An arginine stands out from a helix of EccD, a type VII secretion membrane protein from Eggerthella, offering a binder both a positive charge and a long hydrocarbon stem. Leucines lie beside it, and acidic residues near the N-terminus mark another part of the site.

The target sequence is: MRDEILVNVLLPATREAYDLWVPSALTVREASLLIARALASRAPARPDVVRGNALMSEDTGSLIDPSRVIGDIGLPHRARLVLV

The starting nanobody is: QWQLVESGGGLVQAGGSLRLSCTASGFRVSSAVSGWYRQTAGNEREWVAFIGTEGGTNYADSVKGRFTISRDNAKNTVYLQMNSLKPEDTAVYYCAAYLASGVTIIRYWGQGTPVTVSS

Folding the sequences together gives this model.
Amino acid sequence: MRDEILVNVLLPATREAYDLWVPSALTVREASLLIARALASRAPARPDVVRGNALMSEDTGSLIDPSRVIGDIGLPHRARLVLV
Amino acid sequence: QWQLVESGGGLVQAGGSLRLSCTASGFRVSSAVSGWYRQTAGNEREWVAFIGTEGGTNYADSVKGRFTISRDNAKNTVYLQMNSLKPEDTAVYYCAAYLASGVTIIRYWGQGTPVTVSS
């Protein structure tokens, strides 16, 4: 099992996407928080932008269960995700 | 500059216990995702246990119930308590931390601390 997974994360508010390596051992909740901190300088400067952050699969259009471990989901390399 | 320093590795008999420590400098462990990897000769490094910024923990199946990860924010240190050790736990154990920095996630590694479990 790879120790990191590459994801492409879209910020809907700016329509910009970023390639990020995320530890495979994290839950989706933990990953979304880390991603949100990394992209905070690109997000709108409003406090509510980081509230309730979650990850959605762009391919399925569905939120990914925040309690699942990233490495167990079966995400493809450079999976397209949305930070919501 | 940011560093991770591991300690606590050594030689132990099967069934024994060790506690590994990983002390960070230059950043707060409370702001990082931290954890432990291990590597045996000829194999890829594998994750063992991780603790998230909010304190949630995750374990590899091979160590569940035997290893416990914890964090002491006042000492800026992450611990791995390893109980009921088996010879197959023999490896070099590496501390890792992941920090948000700019529009990226930066990974820091410790130097590794060897653990040998003898029968």
């Amino acid at each position: 099992m790879r120790d990191e997974i590459l994801v492409n994360v879209l910020l809907p508010a700016t329509r910009e996407a970023y390639d990020l390596w995320v530890p495979s051992a994290l839950t989706v909740r933990e990953a979304s928080l880390l991603i949100a901190r990394a992209l905070a300088s690109r997000a709108p400067a409003r406090p509510d932008v980081v509230r309730g952050n979650a990850l959605m699969s762009e391919d399925t259009g569905s939120l990914i269960d925040p309690s699942r471990v990233i490495g167990d989901i079966g995400l493809p390399h450079r999976a397209r995700l949305v930070l919501v | 500059q940011w560093q991770l320093v591991e300690s606590g590795g050594g030689l132990v008999q099967a069934g024994g216990s060790l506690r590994l420590s990983c002390t960070a400098s230059g950043f707060r462990v409370s702001s990082a995702v931290s954890g432990w990897y291990r590597q045996t000769a000829g194999n890829e490094r594998e994750w063992v246990a991780f603790i998230g910024t909010e304190g949630g923990t995750n374990y590899a199946d091979s160590v569940k119930g035997r290893f416990t990860i914890s964090r002491d924010n006042a000492k800026n240190t992450v611990y791995l308590q390893m109980n009921s050790l088996k010879p197959e736990d023999t490896a070099v154990y590496y501390c890792a931390a992941y920090l948000a920095s700019g529009v990226t996630i930066i990974r820091y590694w410790g130097q590794g601390t060897p653990v040998t479990v003898s029968s």

All structures and binding outcomes here come from computational prediction, not from measurement. Numbering is sequential along each chain and follows no antibody scheme. Each design changes the best nanobody so far, called the template, and is compared with it.

Changing Gly56 to Ser in CDR2 is predicted to be neutral. Glycine only grazes the target's Glu30, whereas serine hydrogen-bonds to it, perhaps merely replacing a bond to water. The template keeps glycine.

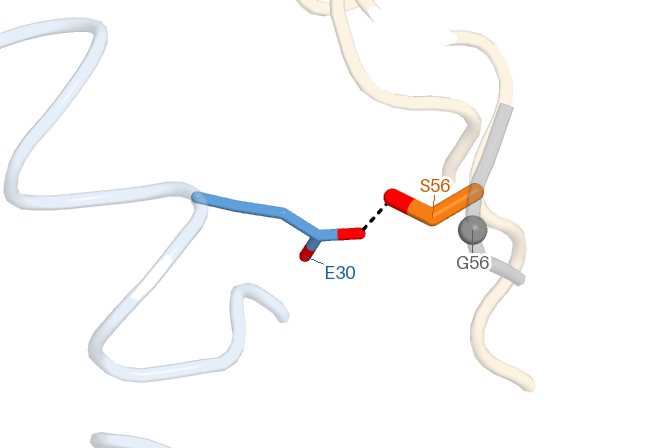
Gly56 to Ser beside Glu30, with the old residue in gray, the new in orange and the target in blue. These views use one predicted model apiece and draw its polar contacts as dashes; the text counts only contacts that most of the models share.

Thr53 to Glu, also in CDR2, increases predicted affinity. Threonine rests against the target's helical arginine, Arg37, while glutamate forms a salt bridge with it. Charge pairing probably explains the gain, and this design becomes the template.

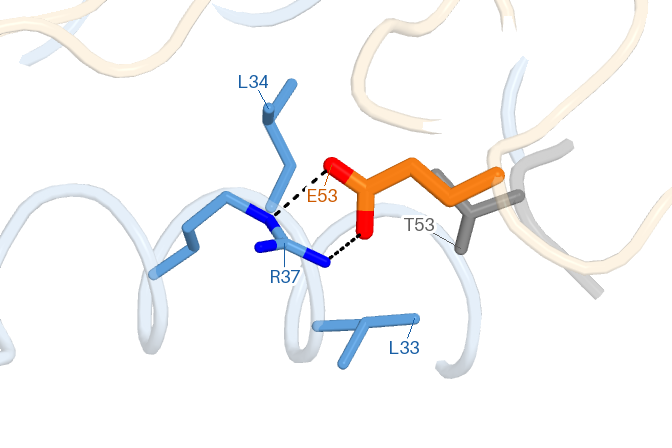
Thr53 to Glu, with target Leu33, Leu34 and Arg37.

With Glu54 to Phe in CDR2 and Arg107 to His in CDR3, predicted binding is much weaker. Position 54 touches target Leu33 either way. Arg107 forms salt bridges with target Asp3 and Glu4; histidine instead hydrogen-bonds to Glu4 and the Trp21 backbone, while the binder's Arg45 pairs with Asp3. Neither change can be blamed alone, and the pair is dropped.

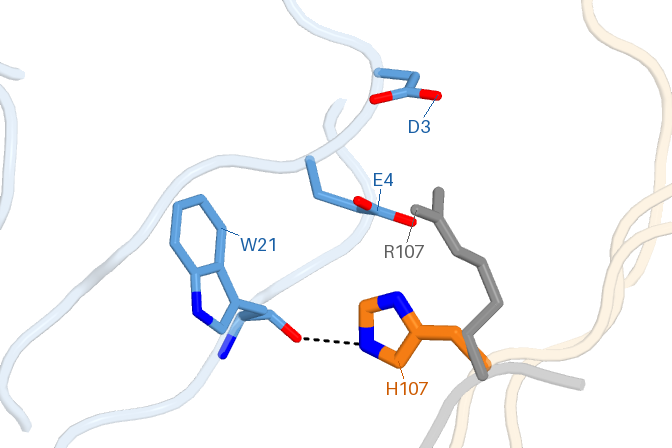
Arg107 to His, with target Asp3, Glu4 and Trp21.

Val33 to Tyr in CDR1, together with Ile105 to Leu in CDR3, scores far below the template. Val33 normally meets target Leu26 and Leu34, and Ile105 meets Leu20 and Leu34, but this variant cannot be placed reliably. Added bulk or altered branching may spoil the hydrophobic fit. Neither change is kept.

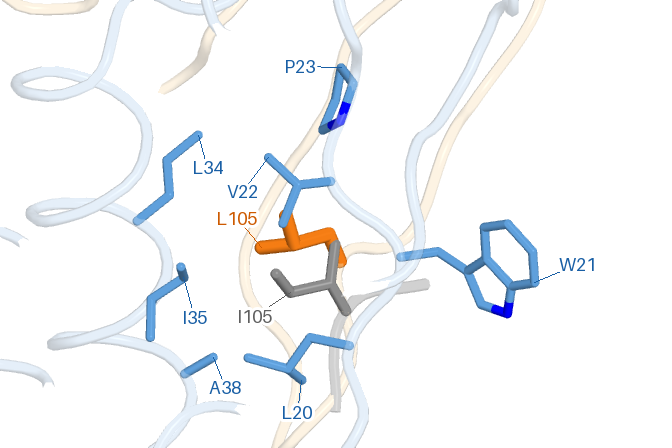
Ile105 to Leu among target residues including Leu20, Leu34 and Ala38.

Tyr98 to His in CDR3 leaves predicted affinity about the same. The smaller ring still lies against target Pro23 but no longer against Glu4, and the binder's Glu53 adds packing against Arg37. Another polar ring seems an adequate substitute, though the template retains tyrosine.

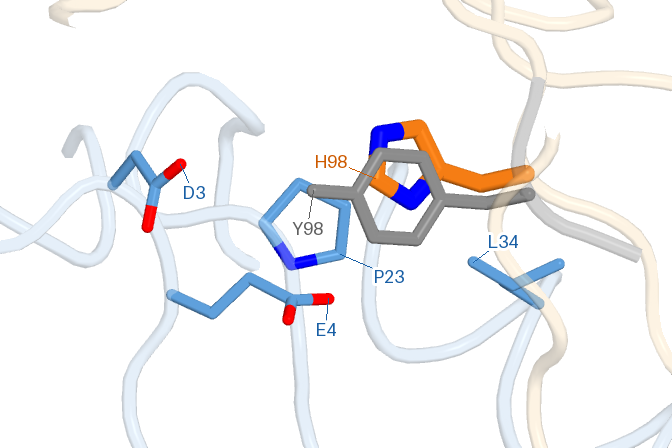
Tyr98 to His, with target Asp3, Glu4, Pro23 and Leu34.

Ile106 to Arg in CDR3 scores level with the template. Neither side chain makes lasting contact with the target, which likely explains why such different chemistry matters so little. Isoleucine stays.

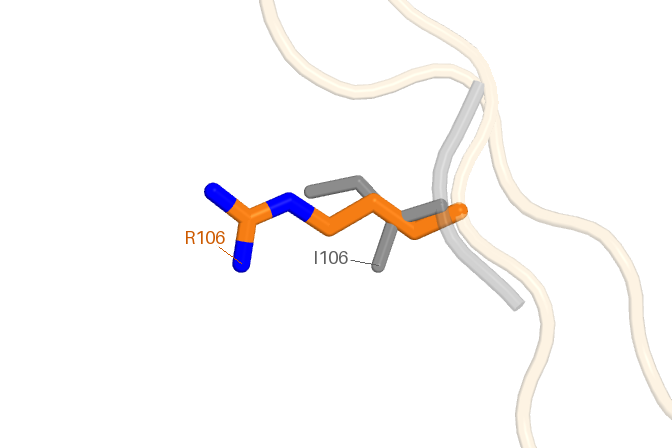
Ile106 to Arg, with no target residue near enough to show.

Tyr98 to Lys is expected to hurt greatly. Tyrosine lies against target Glu4 and Pro23, whereas the lysine design has no dependable binding geometry. A flexible, charged chain apparently cannot replace the ring, even with acidic residues nearby, and it is set aside.

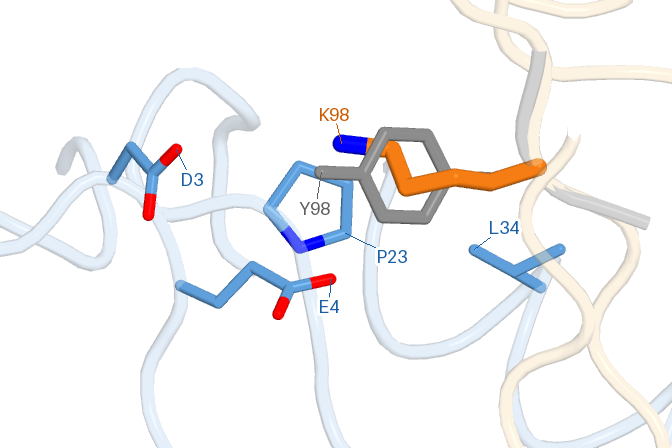
Tyr98 to Lys, overlaid on the template's pose near target Asp3, Glu4, Pro23 and Leu34.

Combining Glu53 to Leu with Arg107 to His makes predicted binding stronger. Leucine trades the salt bridge to target Arg37 for packing across Leu33, Leu34 and Arg37. His107 gives up arginine's salt bridges but hydrogen-bonds to Glu4, while the binder's Arg45 pairs with Asp3 and its Trp47 reaches Met1. Broader hydrophobic coverage of the helix may be responsible, although this design does not separate the changes. Both enter the template.

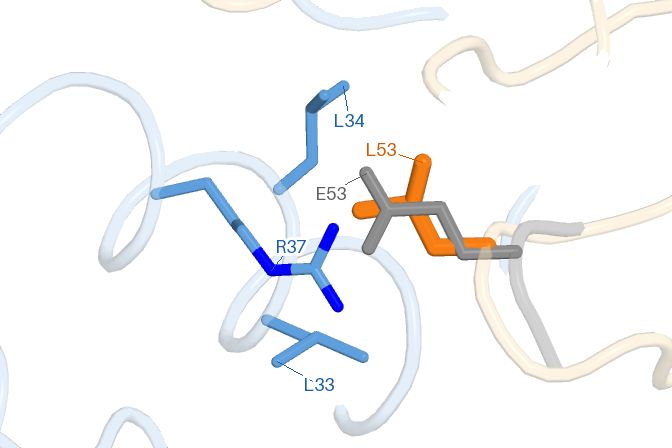
Glu53 to Leu, with target Leu33, Leu34 and Arg37.

Leu53 to Ile with Tyr98 to Phe is predicted to be strongly deleterious. Isoleucine keeps target Leu33 and Arg37 but misses Leu34, and phenylalanine keeps Pro23 but loses the hydrogen bond that tyrosine makes to Glu4 in this template. The binder's Trp47 and Ile105 also part from Met1 and Leu20, respectively. The interface appears to loosen widely, and the template stands.

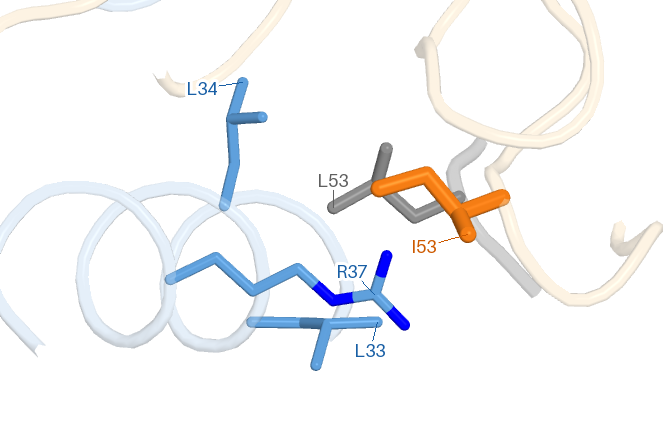
Leu53 to Ile, with target Leu33, Leu34 and Arg37.

When Val33 changes to Met, predicted affinity decreases sharply. Valine nestles against target Leu26 and Leu34, while methionine yields no trustworthy complex. As with the earlier design carrying tyrosine here, there may be too little room for a larger side chain. Valine remains.

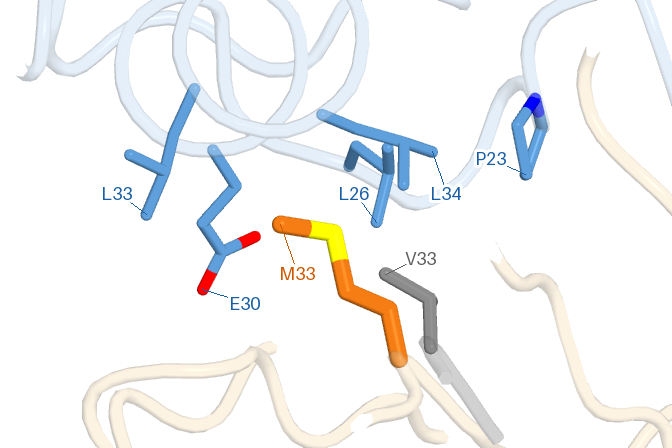
Val33 to Met among target residues including Leu26 and Leu34.

Tyr98 to Phe alone scores below the template and is not kept. The ring still covers target Pro23, but both the hydrogen bond and the packing with Glu4 disappear. Only a hydroxyl has been removed, so a polar group on the ring seems useful, consistent with the tolerance of histidine.

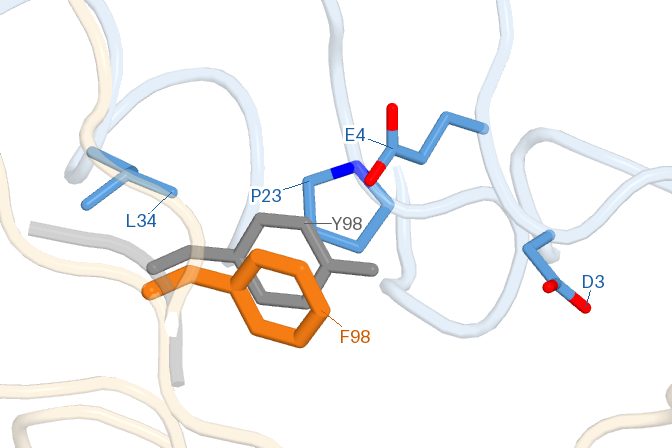
Tyr98 to Phe, with target Asp3, Glu4, Pro23 and Leu34.

Tyr98 to Ile makes predicted binding far weaker. It too retains target Pro23 and loses Glu4, while the binder's His107 gains contact with Pro23. These contacts do not explain why it fares worse than phenylalanine, though a flat ring may fit better than a branched chain. Tyrosine stays.

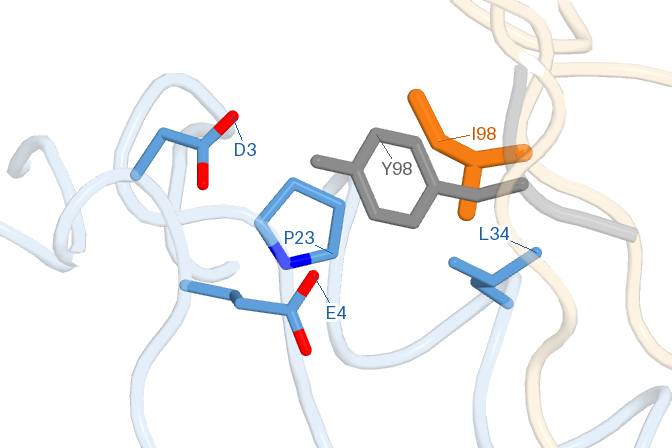
Tyr98 to Ile, with target Asp3, Glu4, Pro23 and Leu34.

Leu53 to Val is expected to hurt severely. Valine touches target Arg37 but loses Leu33 and Leu34, and the binder's Ile105 loses Leu20. Being hydrophobic is apparently not enough without the reach of leucine, which the template retains.

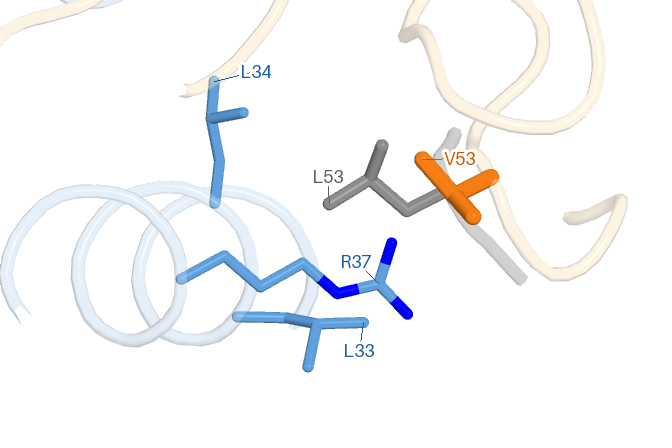
Leu53 to Val, with target Leu33, Leu34 and Arg37.

Leu53 to Pro plus Ile105 to Asn scores far below the template and is discarded. The original side chains together cover target Leu20, Leu33, Leu34 and Arg37; the variant's placement is too uncertain to assign contacts. Proline may distort CDR2 and asparagine may suit a leucine surface poorly, but their effects cannot be separated.

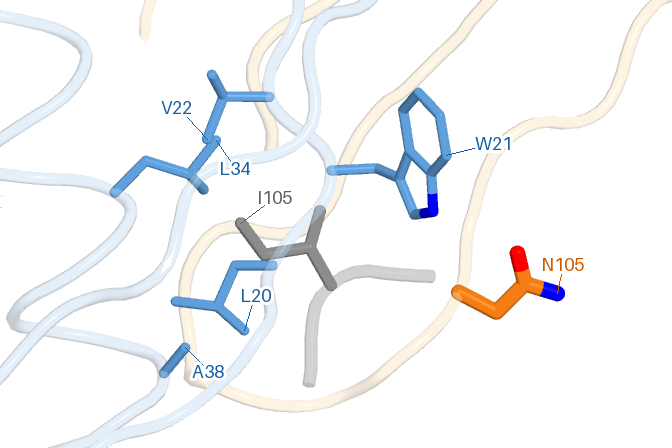
Ile105 to Asn, overlaid on the template's pose near target Leu20, Leu34 and Ala38.

Val103 to Gly in CDR3 is predicted to be beneficial. Valine's side chain contacts target Tyr18, Leu39 and Arg42. Glycine instead uses its backbone to hydrogen-bond with Ser41, Arg42 and the backbone of Ala38, although the binder's His107 loses its packing against Glu4. Removing the side chain probably lets the loop settle closer to the helix. Gly103 joins the template.

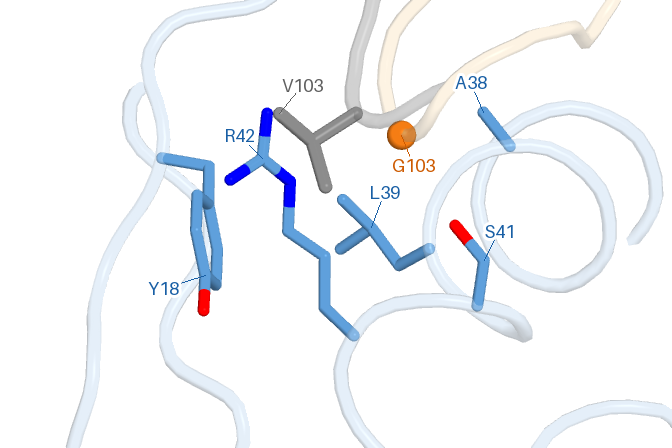
Val103 to Gly, with target Tyr18, Ala38, Leu39, Ser41 and Arg42.

With His107 to Arg, predicted affinity increases. The hydrogen bond to target Glu4 becomes a salt bridge, and arginine also leans on Trp21. The binder's Trp47 and Phe50 gain Ser24 and Pro23, respectively, while its Tyr98 shifts packing from Glu4 to Trp21. Arginine is carried forward, and its advantage suggests that Leu53 drove the earlier paired gain.

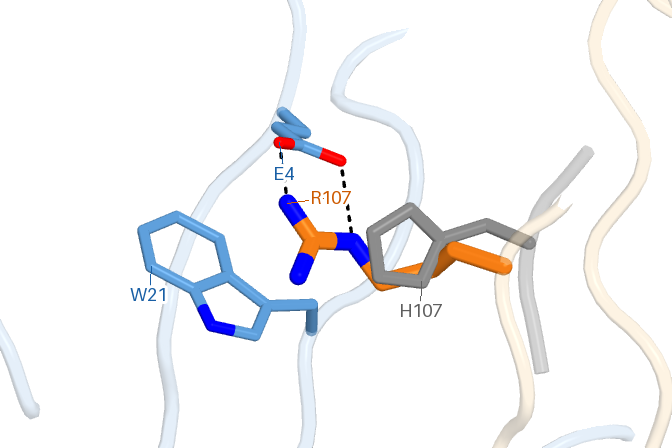
His107 to Arg, with target Glu4 and Trp21.

Thr104 to Val in CDR3 weakens predicted binding. Threonine makes a backbone-to-backbone hydrogen bond with target Ala38, whereas valine only brushes Leu20 and Ala38. New contacts appear elsewhere, including one from the binder's Ser31 to Arg37, but its Tyr37 and Tyr98 lose their hydrogen bonds to Asp3 and Glu4. Threonine may help hold the loop's shape, and it is retained.

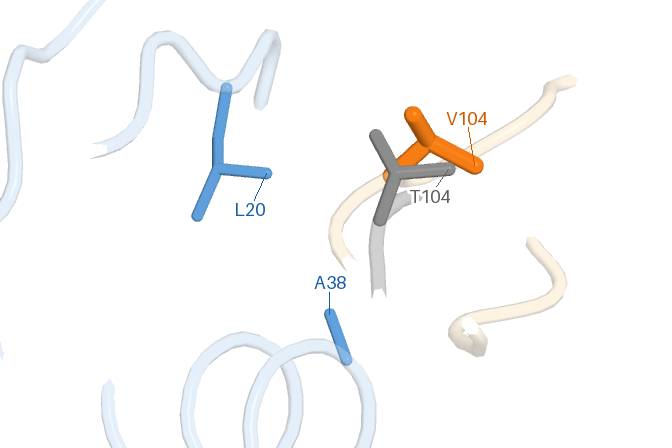
Thr104 to Val, with target Leu20 and Ala38.

Val33 to Ser, paired with Gly102 to Glu in CDR3, is expected to hurt. Serine keeps target Leu26 but loses Leu34. Glu102 rests on Ser41 and bonds through its backbone to Arg42, both of which glycine only skims, but the binder's Gly103 loses its bond to Ser41. Either change could be responsible, and neither is adopted.

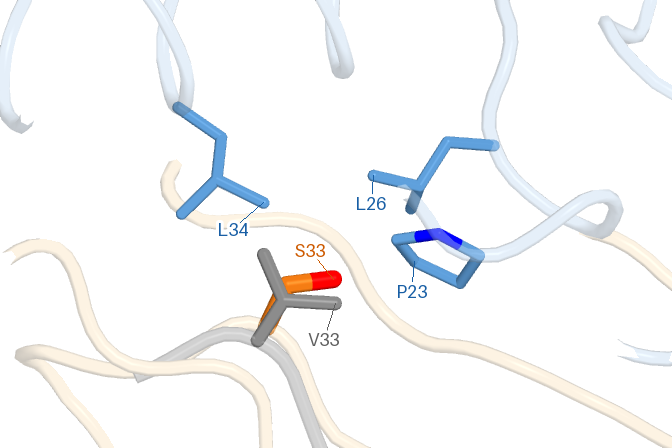
Val33 to Ser, with target Pro23, Leu26 and Leu34.

The best design overall differs from the start by Thr53 to Leu and Val103 to Gly. It scores far above the starting nanobody, and its interface is predicted with confidence.

Its sequence is: QWQLVESGGGLVQAGGSLRLSCTASGFRVSSAVSGWYRQTAGNEREWVAFIGLEGGTNYADSVKGRFTISRDNAKNTVYLQMNSLKPEDTAVYYCAAYLASGGTIIRYWGQGTPVTVSS

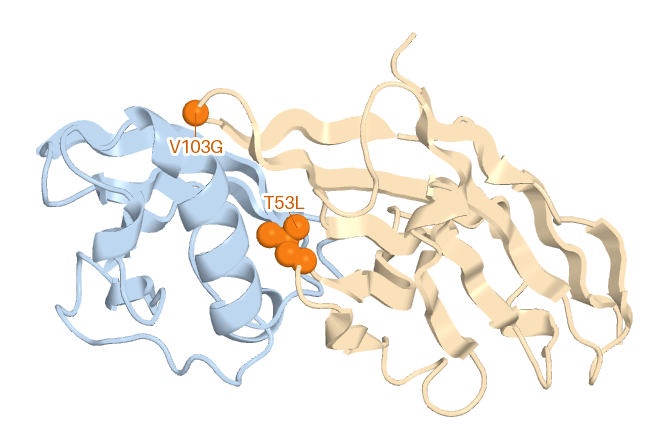
The whole final complex, with the target in pale blue, the binder in pale orange, and Leu53 and Gly103 as orange spheres.

Against this target, the predictions favor closely fitted hydrophobic side chains around Leu34: a compact valine at binder position 33, a leucine at 53 that also spans Leu33 and Arg37, and probably isoleucine at 105, which is never changed alone. Farther along the helix, they favor Gly103 and Thr104, whose backbones bond to target Ala38. Near target Glu4, they favor a polar aromatic ring at 98 and arginine at 107. The binder's Tyr37, Trp47, Phe50 and Asn58 complete the modelled interface, untested, along with Glu54, which is varied only in a pair.

Positions 56 and 106 tolerate the changes tried. The predictions argue against bulk at 33, a short branched chain in place of Leu53, valine at 103 or 104, and any loss of the ring or its polar character at 98.